# Editing a nanobody against a nitrite reductase small subunit

The starting design is a nanobody that lies with its second binding loop, CDR2, along a strand of the target, the small subunit of assimilatory nitrite reductase [NAD(P)H] from Planctomycetota. All structures and binding outcomes here come from computation, not experiment.

Target: MSDSQANTNEPPETPANADEGDWLLAARITDDRPASDGKVKTISRQQIDAGEDFAIEVLLADRVIAVFRHAGSWYAIDGMCSHQGGPLADGVVRDGCVTCPWHGWQYDLATGIQLINRQPLQESFLIRQLADRIEIRLT

Starting design: QVQLQESGGGLVQPGGSLRLSCAASGTIPRNNEMGWYRQAPGKERELVASIGNPNSLIYAESVEGRFTISRDNVKNTLYLQMNSLKPEDTAMYYCRDGKSGSWGQGTQVTVSS

A model of the two together, with the target as the first chain:
């Protein structure tokens, strides 16, 4: 379920930006070639603007997270398949679902629900696109 | 045939805050993309922020860190919390339902000393 900061009787007071708490840098968006040091993943603005589907694996606070761009939306889920740890970022995405490349378990990208047993086996996270970066909120 | 009604606009001094609301008729699916757009006189309408499937948010550079989009799926209401307002934020603000393409009537925000 989506977290809303302003779902209250009193709106939050200024200032907003860097103090929104638990947002972590997942990837930078760049117009140029990716940075060579490799510590922070880079996404091409051209890929986003072209509407390309893609996935990356990121490490945030010692957790492996699979990030997907699919059909114009962002998704962030636990990147280790609940079955036996397969890398969901390498999975095939179709119709809003990812298929793990190891044993074919399938998960809804928005909810983390496994398609066959209907259990919410993969945690899903808030993700946001800003002008130059993608951020994820793990809590 | 979704109908959208914005409210919460007004006149505010620079540095002030406003909270916009957009009430939608009927039930809007949880994964439906909705967004806030704005149009200043003489300019094209531009995206301010959007919220799609329940975890996906997009913000324009000009409002980054100052505005927060949210929605209440029980009330079928989309919100835009606007903090640290600047004269450049002066515009008519519109709510949009991405699936139907419907627009609200707009609510005026004026930031002026």
């Amino acid at each position: 379920m989506s977290d809303s900061q302003a779902n209250t009787n009193e709106p939050p007071e200024t200032p907003a930006n860097a103090d929104e708490g638990d947002w972590l840098l997942a990837a930078r968006i760049t117009d140029d070639r990716p940075a060579s040091d490799g510590k922070v993943k880079t996404i091409s603005r051209q890929q986003i603007d072209a509407g390309e589907d893609f996935a990356i694996e990121v490490l945030l606070a010692d957790r492996v997270i699979a990030v997907f761009r699919h059909a114009g939306s962002w998704y962030a889920i636990d990147g280790m398949c609940s079955h036996q740890g397969g890398p969901l970022a390498d999975g095939v995405v179709r119709d809003g679902c990812v298929t793990c490349p190891w044993h074919g378990w399938q998960y809804d990208l928005a909810t983390g629900i496994q398609l066959i047993n209907r259990q919410p086996l993969q945690e899903s996270f808030l993700i946001r696109q800003l002008a130059d970066r993608i951020e994820i909120r793990l809590t | 045939q979704v109908q959208l009604q914005e409210s919460g606009g007004g006149l505010v001094q620079p540095g002030g805050s406003l909270r916009l609301s957009c009430a939608a008729s009927g039930t809007i699916p949880r994964n439906n993309e909705m967004g806030w757009y704005r149009q200043a006189p003489g300019k094209e309408r531009e995206l301010v922020a959007s919220i799609g499937n329940p975890n996906s948010l997009i913000y324009a550079e000009s409002v980054e860190g100052r505005f927060t989009i949210s929605r209440d799926n029980v009330k079928n209401t989309l919100y835009l919390q606007m903090n640290s307002l600047k004269p450049e934020d002066t515009a008519m603000y519109y709510c949009r339902d991405g699936k139907s393409g419907s627009w609200g009537q707009g609510t005026q925000v004026t930031v002026s000393s």

Numbering is sequential along each chain rather than by an antibody scheme.

The binder's Asn55, Leu57 and Tyr59 form backbone hydrogen bonds with the target's Ile127 and Gln129, as paired strands do. Nearby, the binder's Asn53 rests on target Tyr75, and its Ser56 on target Trp74. From the binder's framework, Glu61 touches target Ala131, and Glu64 forms a salt bridge with target Arg133.

Each step edits the running best, initially this design, and is compared with it.

## Step 1

Problem: What follows from changing arginine 30 to lysine, isoleucine 51 to glutamine and isoleucine 58 to valine?

Solution: The design ranks better and becomes the running best. Neither position 30 in CDR1 nor position 51 in CDR2 steadily touches the target, before or after. The shorter Val58 packs against target Gln129 as isoleucine did. The pose shifts, but these contacts do not explain the gain.

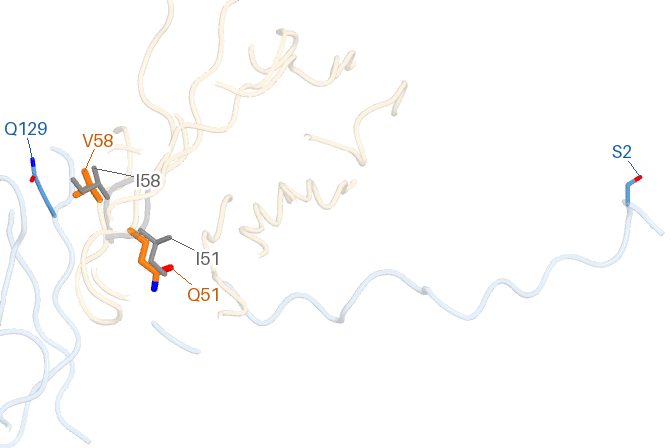
Isoleucine 58 to valine and isoleucine 51 to glutamine, with old side chains gray, new ones orange, and target Ser2 and Gln129 blue. Throughout, dashed lines are the polar contacts of just the one model drawn; the text counts only contacts that most of the models share.

## Step 2

Problem: How do asparagine 55 to glutamate and leucine 57 to asparagine fare?

Solution: They are predicted to weaken binding greatly, and no reliable pose emerges. In the running best, Asn55 hydrogen-bonds to target Ser124 and lies against Phe125 and Leu126, while Leu57 packs on target Trp23 and Arg128. Added charge and lost hydrophobic surface may both unsettle the strand pairing.

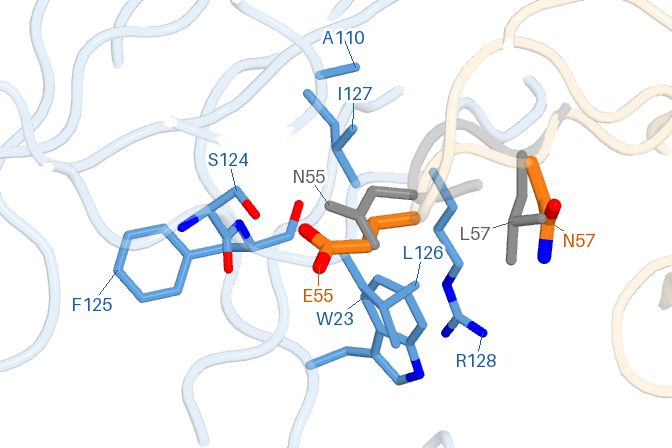
Asparagine 55 to glutamate and leucine 57 to asparagine, laid onto the earlier pose near target Trp23, Ser124 and Arg128.

## Step 3

Problem: What about glycine 52 to arginine, asparagine 53 to aspartate and serine 56 to threonine?

Solution: This variant ranks far worse and cannot be placed with confidence. Gly52 only grazes target Ser73, while Asn53 hydrogen-bonds to that serine and to the target's Trp74 backbone, which Ser56 also bonds. Aspartate lacks asparagine's hydrogen-bond donor, and the other edits add bulk; any could be responsible.

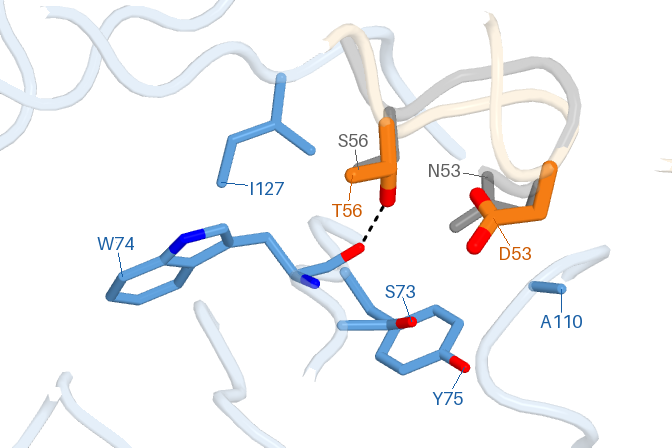
Asparagine 53 to aspartate and serine 56 to threonine, near target Ser73, Trp74 and Tyr75.

## Step 4

Problem: What happens with proline 54 to glycine and asparagine 55 to tyrosine?

Solution: The design is predicted to bind much worse, with its position uncertain. Pro54 scarcely meets target Leu126, but its ring restricts the loop, which glycine may loosen. Tyrosine may also be too large for Asn55's place beside target Phe125 and Leu126.

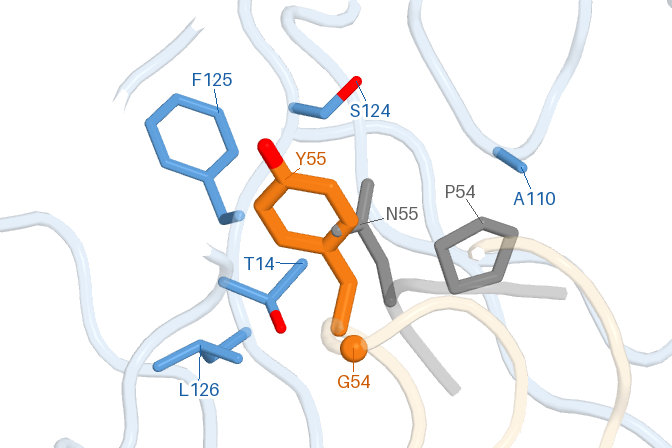
Asparagine 55 to tyrosine and proline 54 to glycine, near target Ser124, Phe125 and Leu126.

## Step 5

Problem: Where do serine 56 to threonine and tyrosine 59 to asparagine leave the design?

Solution: It ranks far worse, without a dependable pose. Tyr59 pairs its backbone with target Gln129 and packs on Leu130, a hydrophobic contact that small, polar asparagine would probably make poorly. Threonine keeps Ser56's hydroxyl but adds a methyl group that might crowd target Trp74.

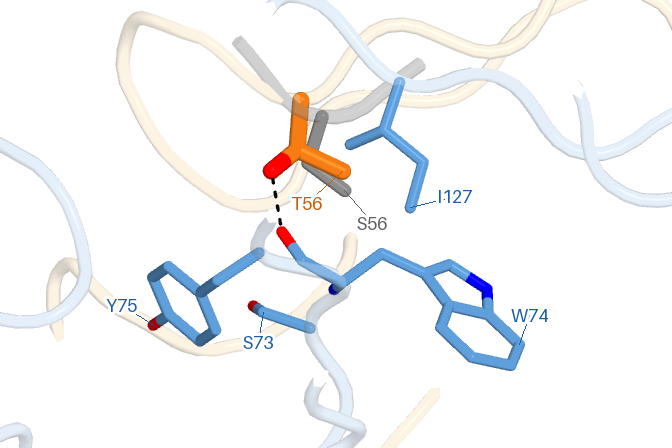
Serine 56 to threonine, near target Ser73, Trp74 and Ile127.

## Step 6

Problem: How does the design respond to leucine 57 to histidine and valine 58 to alanine?

Solution: Predicted binding weakens sharply, and no clear pose is found. Histidine brings a rigid, polar ring to where Leu57 meets target Trp23 and Arg128. Alanine removes the branches with which Val58 can pack on target Gln129, and favors a strand shape less.

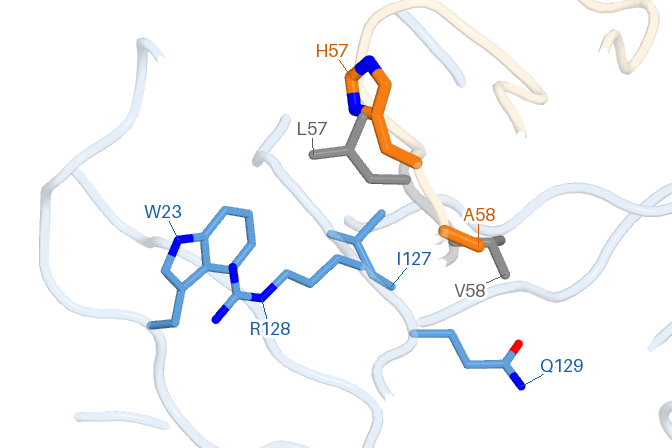
Leucine 57 to histidine and valine 58 to alanine, near target Trp23, Arg128 and Gln129.

## Step 7

Problem: What comes of proline 29 to serine, valine 58 to isoleucine and lysine 99 to arginine?

Solution: The design ranks about the same, so the running best stays. Position 29 in CDR1 and position 99 in CDR3 make no lasting target contact either way. Ile58 packs on target Gln129 as valine does. The pose shifts: Asn55 gains a hydrogen bond to the target's Ala110 backbone, while Asn53 loses its bond to target Ser73.

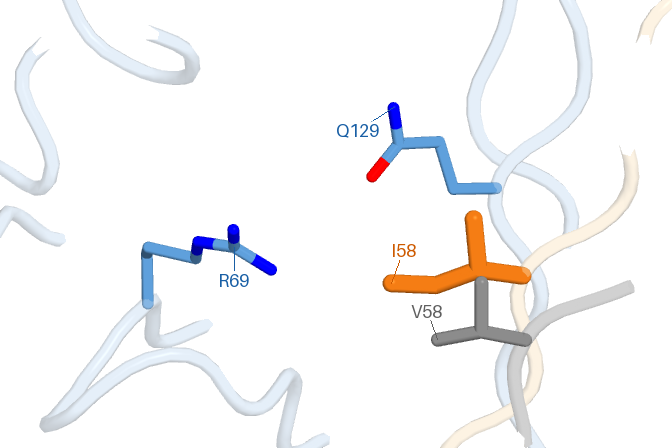
Valine 58 to isoleucine, with target Arg69 and Gln129.

## Step 8

Problem: What is the effect of asparagine 53 to tyrosine and asparagine 55 to lysine?

Solution: The pair is predicted to weaken binding severely, leaving the pose unresolved. Both asparagines make side-chain hydrogen bonds, Asn53 to target Ser73 and Trp74, and Asn55 to target Ser124. A large ring and a long, charged chain seem unlikely to reproduce that close geometry.

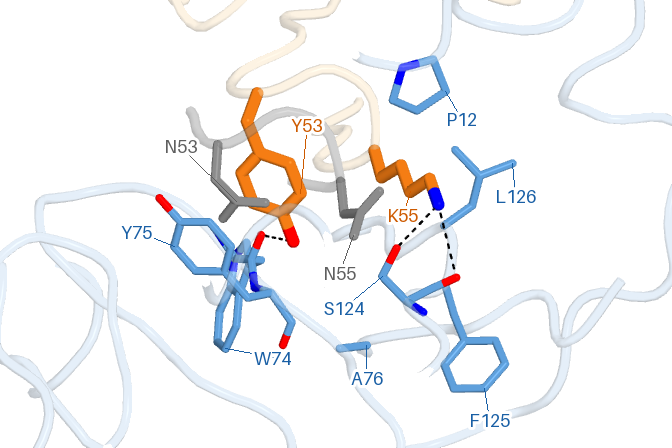
Asparagine 55 to lysine and asparagine 53 to tyrosine, near target Trp74, Tyr75 and Phe125.

## Step 9

Problem: How do asparagine 31 to arginine and serine 56 to leucine compare with the running best?

Solution: They rank far worse and yield no trustworthy pose. Asn31 in CDR1 only brushes target Ala110, and arginine adds length and charge there. Leucine replaces the small Ser56 against target Trp74, where space may be limited even for a hydrophobic group.

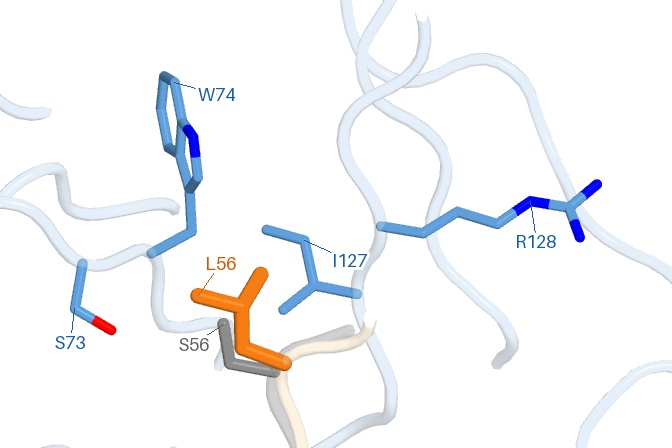
Serine 56 to leucine, near target Ser73, Trp74 and Ile127.

## Step 10

Problem: What do glutamine 51 to isoleucine and valine 58 to threonine do?

Solution: The design is predicted to bind worse. Position 51 still has no steady target contact. Threonine resembles valine with one methyl swapped for a hydroxyl, yet it hardly reaches target Gln129, and Asn53 loses its bond to target Ser73. This suggests position 58 prefers a nonpolar side chain, though the edit at 51 may contribute.

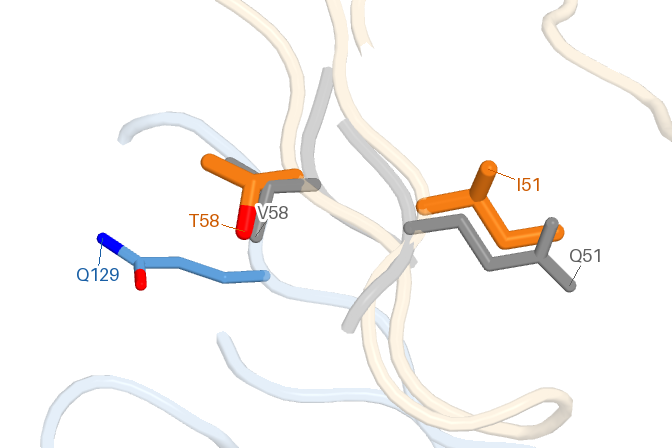
Valine 58 to threonine and glutamine 51 to isoleucine, with target Gln129.

## Step 11

Problem: What results from serine 56 to valine and tyrosine 59 to serine?

Solution: The variant ranks much worse, and its placement is unclear. Valine puts a branched group where Ser56 sits against target Trp74, and serine removes the Tyr59 ring that covers target Leu130. As in step 5, crowding and lost packing are both plausible.

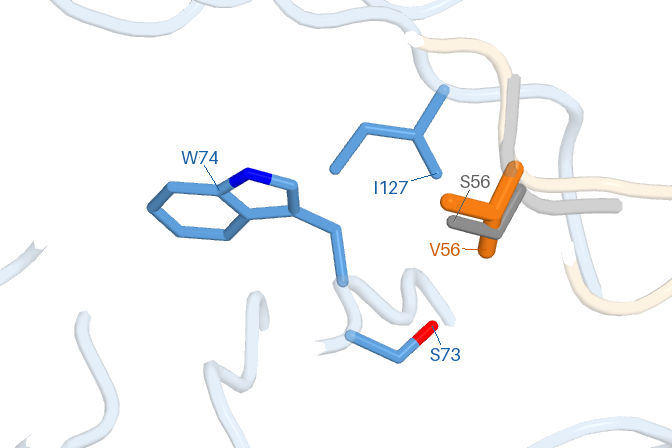
Serine 56 to valine, near target Ser73, Trp74 and Ile127.

## Step 12

Problem: And asparagine 53 to isoleucine with asparagine 55 to methionine?

Solution: Together they are predicted to weaken binding, and no convincing pose appears. Hydrophobic side chains might seem suited to target Tyr75, Phe125 and Leu126, against which the asparagines rest. Both replacements are bulkier, however, and give up the amide hydrogen bonds, which may outweigh any added packing.

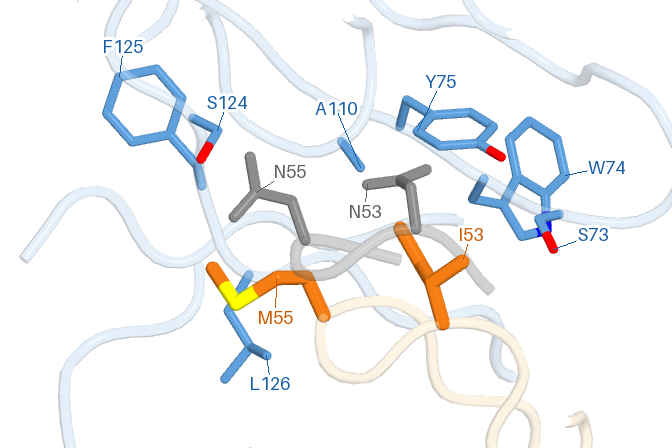
Asparagine 55 to methionine and asparagine 53 to isoleucine, near target Tyr75, Phe125 and Leu126.

## Step 13

Problem: How does leucine 57 to isoleucine fare alongside valine 58 to alanine?

Solution: The design ranks far worse, with no settled pose. Isoleucine branches closer to the backbone than Leu57 and may fit differently against target Trp23 and Arg128. Alanine at 58 also appears in step 6, so reduced packing on target Gln129 is a possible shared cause.

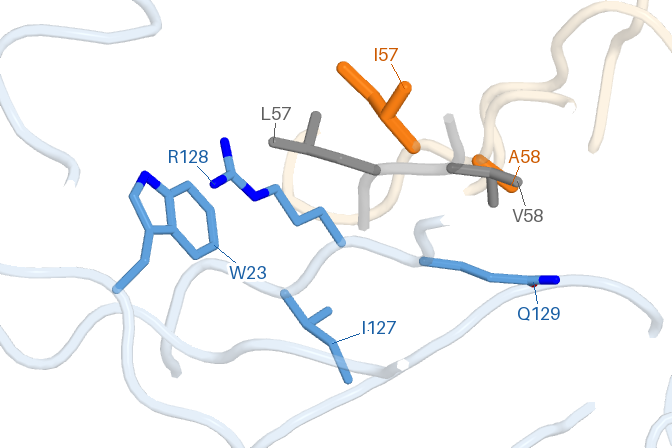
Leucine 57 to isoleucine and valine 58 to alanine, near target Trp23, Arg128 and Gln129.

## Step 14

Problem: What follows from asparagine 53 to alanine and leucine 57 to alanine?

Solution: They are predicted to strengthen binding, and both carry forward. Ala53 loses the hydrogen bonds to target Ser73 and Trp74 but still packs on Tyr75. Ala57 gives up contact with target Trp23 and Arg128 while keeping its backbone bonds to Ile127 and Gln129. Lost contacts do not explain a gain, but the pose shifts, and less bulk may let the strands settle together.

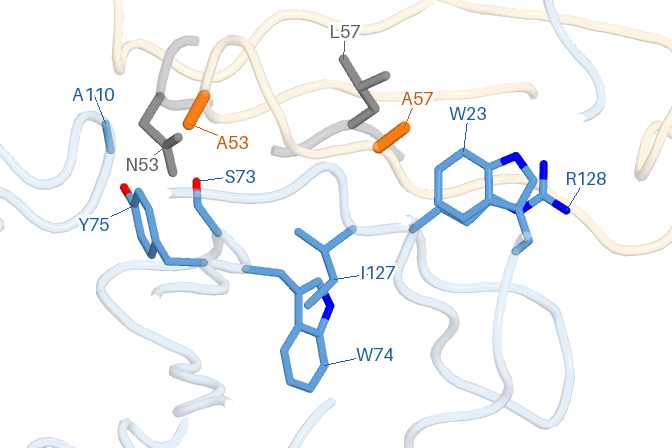
Leucine 57 to alanine and asparagine 53 to alanine, near target Trp23, Tyr75 and Arg128.

## Step 15

Problem: What about asparagine 55 to leucine and valine 58 to threonine?

Solution: This design ranks far worse and lacks a reliable pose. Leucine is close to Asn55 in shape, but its side chain cannot hydrogen-bond to target Ser124. Threonine again makes position 58 more polar beside target Gln129, so either edit may matter.

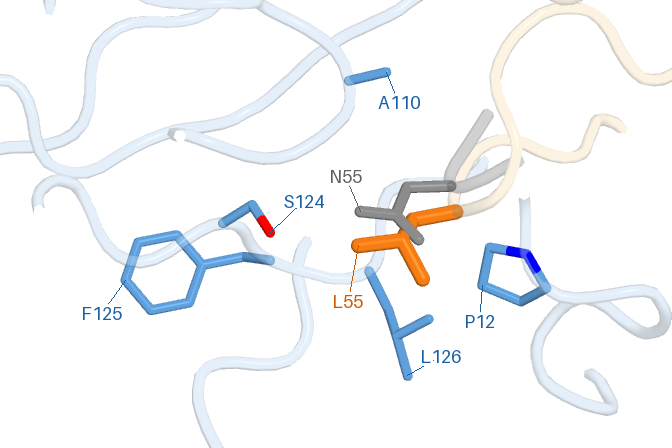
Asparagine 55 to leucine, near target Ser124, Phe125 and Leu126.

## Step 16

Problem: What happens with proline 29 to serine and alanine 53 to asparagine?

Solution: The design is predicted to bind far better and becomes the running best. Position 29 stays without steady target contact. Asn53 keeps the packing on target Tyr75 and restores the hydrogen bond to the Trp74 backbone.

As the pose shifts, Gly52 gains a backbone hydrogen bond to target Ser73. Asn55 bonds to the target's Ala110 backbone and leaves Ser124 and Phe125, while Ser56 loses its bond to target Trp74. Asparagine paired with the small Ala57 may account for the gain, but Ser29 could contribute indirectly.

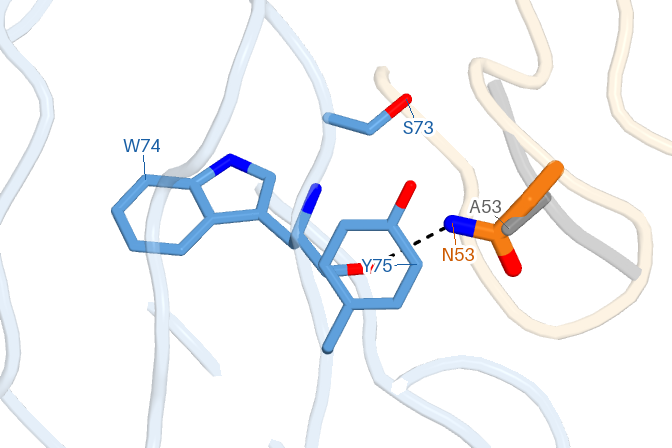
Alanine 53 to asparagine, with target Ser73, Trp74 and Tyr75.

## Step 17

Problem: How do asparagine 55 to aspartate and serine 56 to aspartate fare?

Solution: They rank far worse, and the pose becomes uncertain. Aspartate matches Asn55 in size but cannot donate its hydrogen bond to the target's Ala110 backbone. The second aspartate adds bulk and a neighboring negative charge where Ser56 packs on target Trp74.

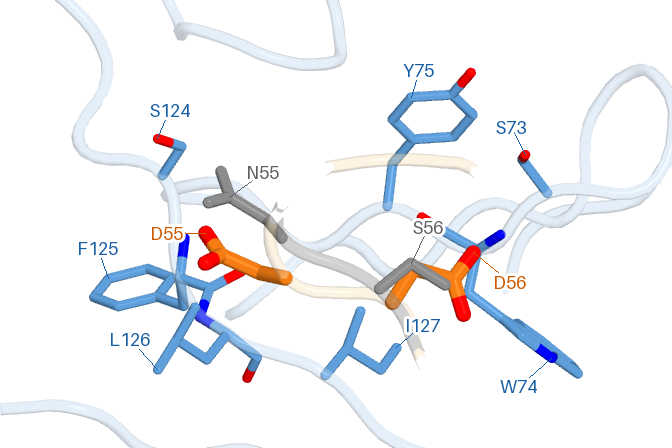
Asparagine 55 to aspartate and serine 56 to aspartate, laid onto the earlier pose near target Trp74, Phe125 and Leu126.

## Step 18

Problem: What comes of asparagine 55 to phenylalanine and tyrosine 59 to lysine?

Solution: Binding is predicted to be much weaker, with no credible pose. Phenylalanine cannot supply Asn55's hydrogen bond to target Ala110 and may crowd Leu126. Lysine replaces Tyr59's flat ring with a flexible, charged chain, probably a poorer partner for target Leu130.

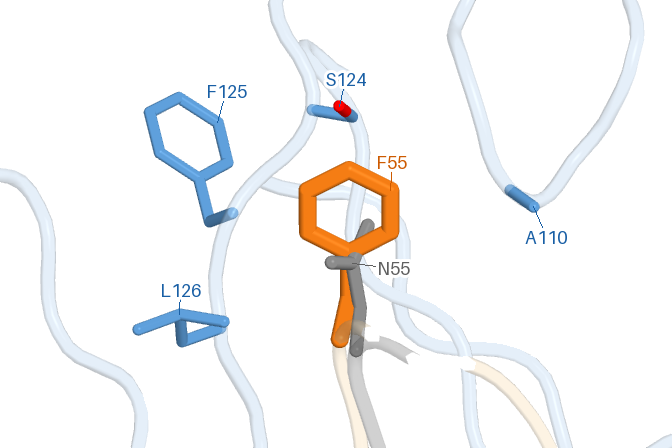
Asparagine 55 to phenylalanine, near target Ala110, Phe125 and Leu126.

## The overall best

The design from step 16 is the best, ranking far better than the start with a confidently predicted interface. It carries proline 29 to serine, arginine 30 to lysine, isoleucine 51 to glutamine, leucine 57 to alanine and isoleucine 58 to valine.

Final design: QVQLQESGGGLVQPGGSLRLSCAASGTISKNNEMGWYRQAPGKERELVASQGNPNSAVYAESVEGRFTISRDNVKNTLYLQMNSLKPEDTAMYYCRDGKSGSWGQGTQVTVSS

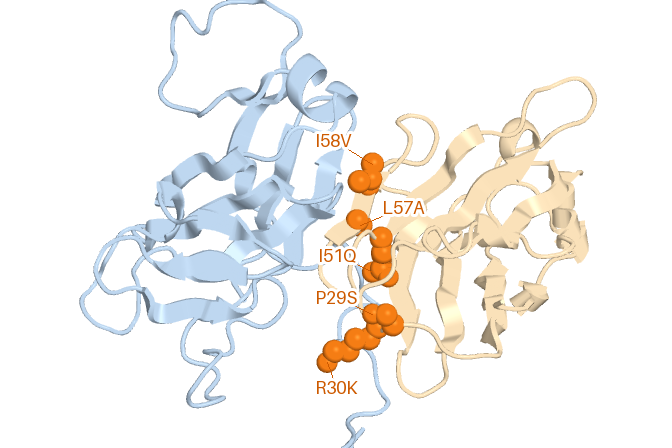
The whole final complex, with the target pale blue, the binder pale orange and the side chains that differ from the start as orange spheres.

## What this target wants from a binder

The predictions favor a CDR2 whose backbone at positions 55, 57 and 59 pairs with the target's Ile127 and Gln129. Every edit comes with others, so the preferences at single positions are inferences.

On the binder, they favor asparagines at 53 and 55, which hydrogen-bond to the target's Trp74 and Ala110 backbones. Small residues suit the positions around them: Gly52 by target Ser73, Ser56 against target Trp74, and Ala57 in the paired strand. Position 58 appears to want valine or isoleucine against target Gln129, and position 59 tyrosine against target Leu130. The binder's Glu61 and Glu64, never edited, extend the interface to target Ala131 and Arg133.

The predictions argue against replacing the binder's Asn55 or Tyr59, enlarging Ser56, putting bulk or charge at 53, or using alanine or threonine at 58. Every variant with such an edit ranks worse, most by a wide margin.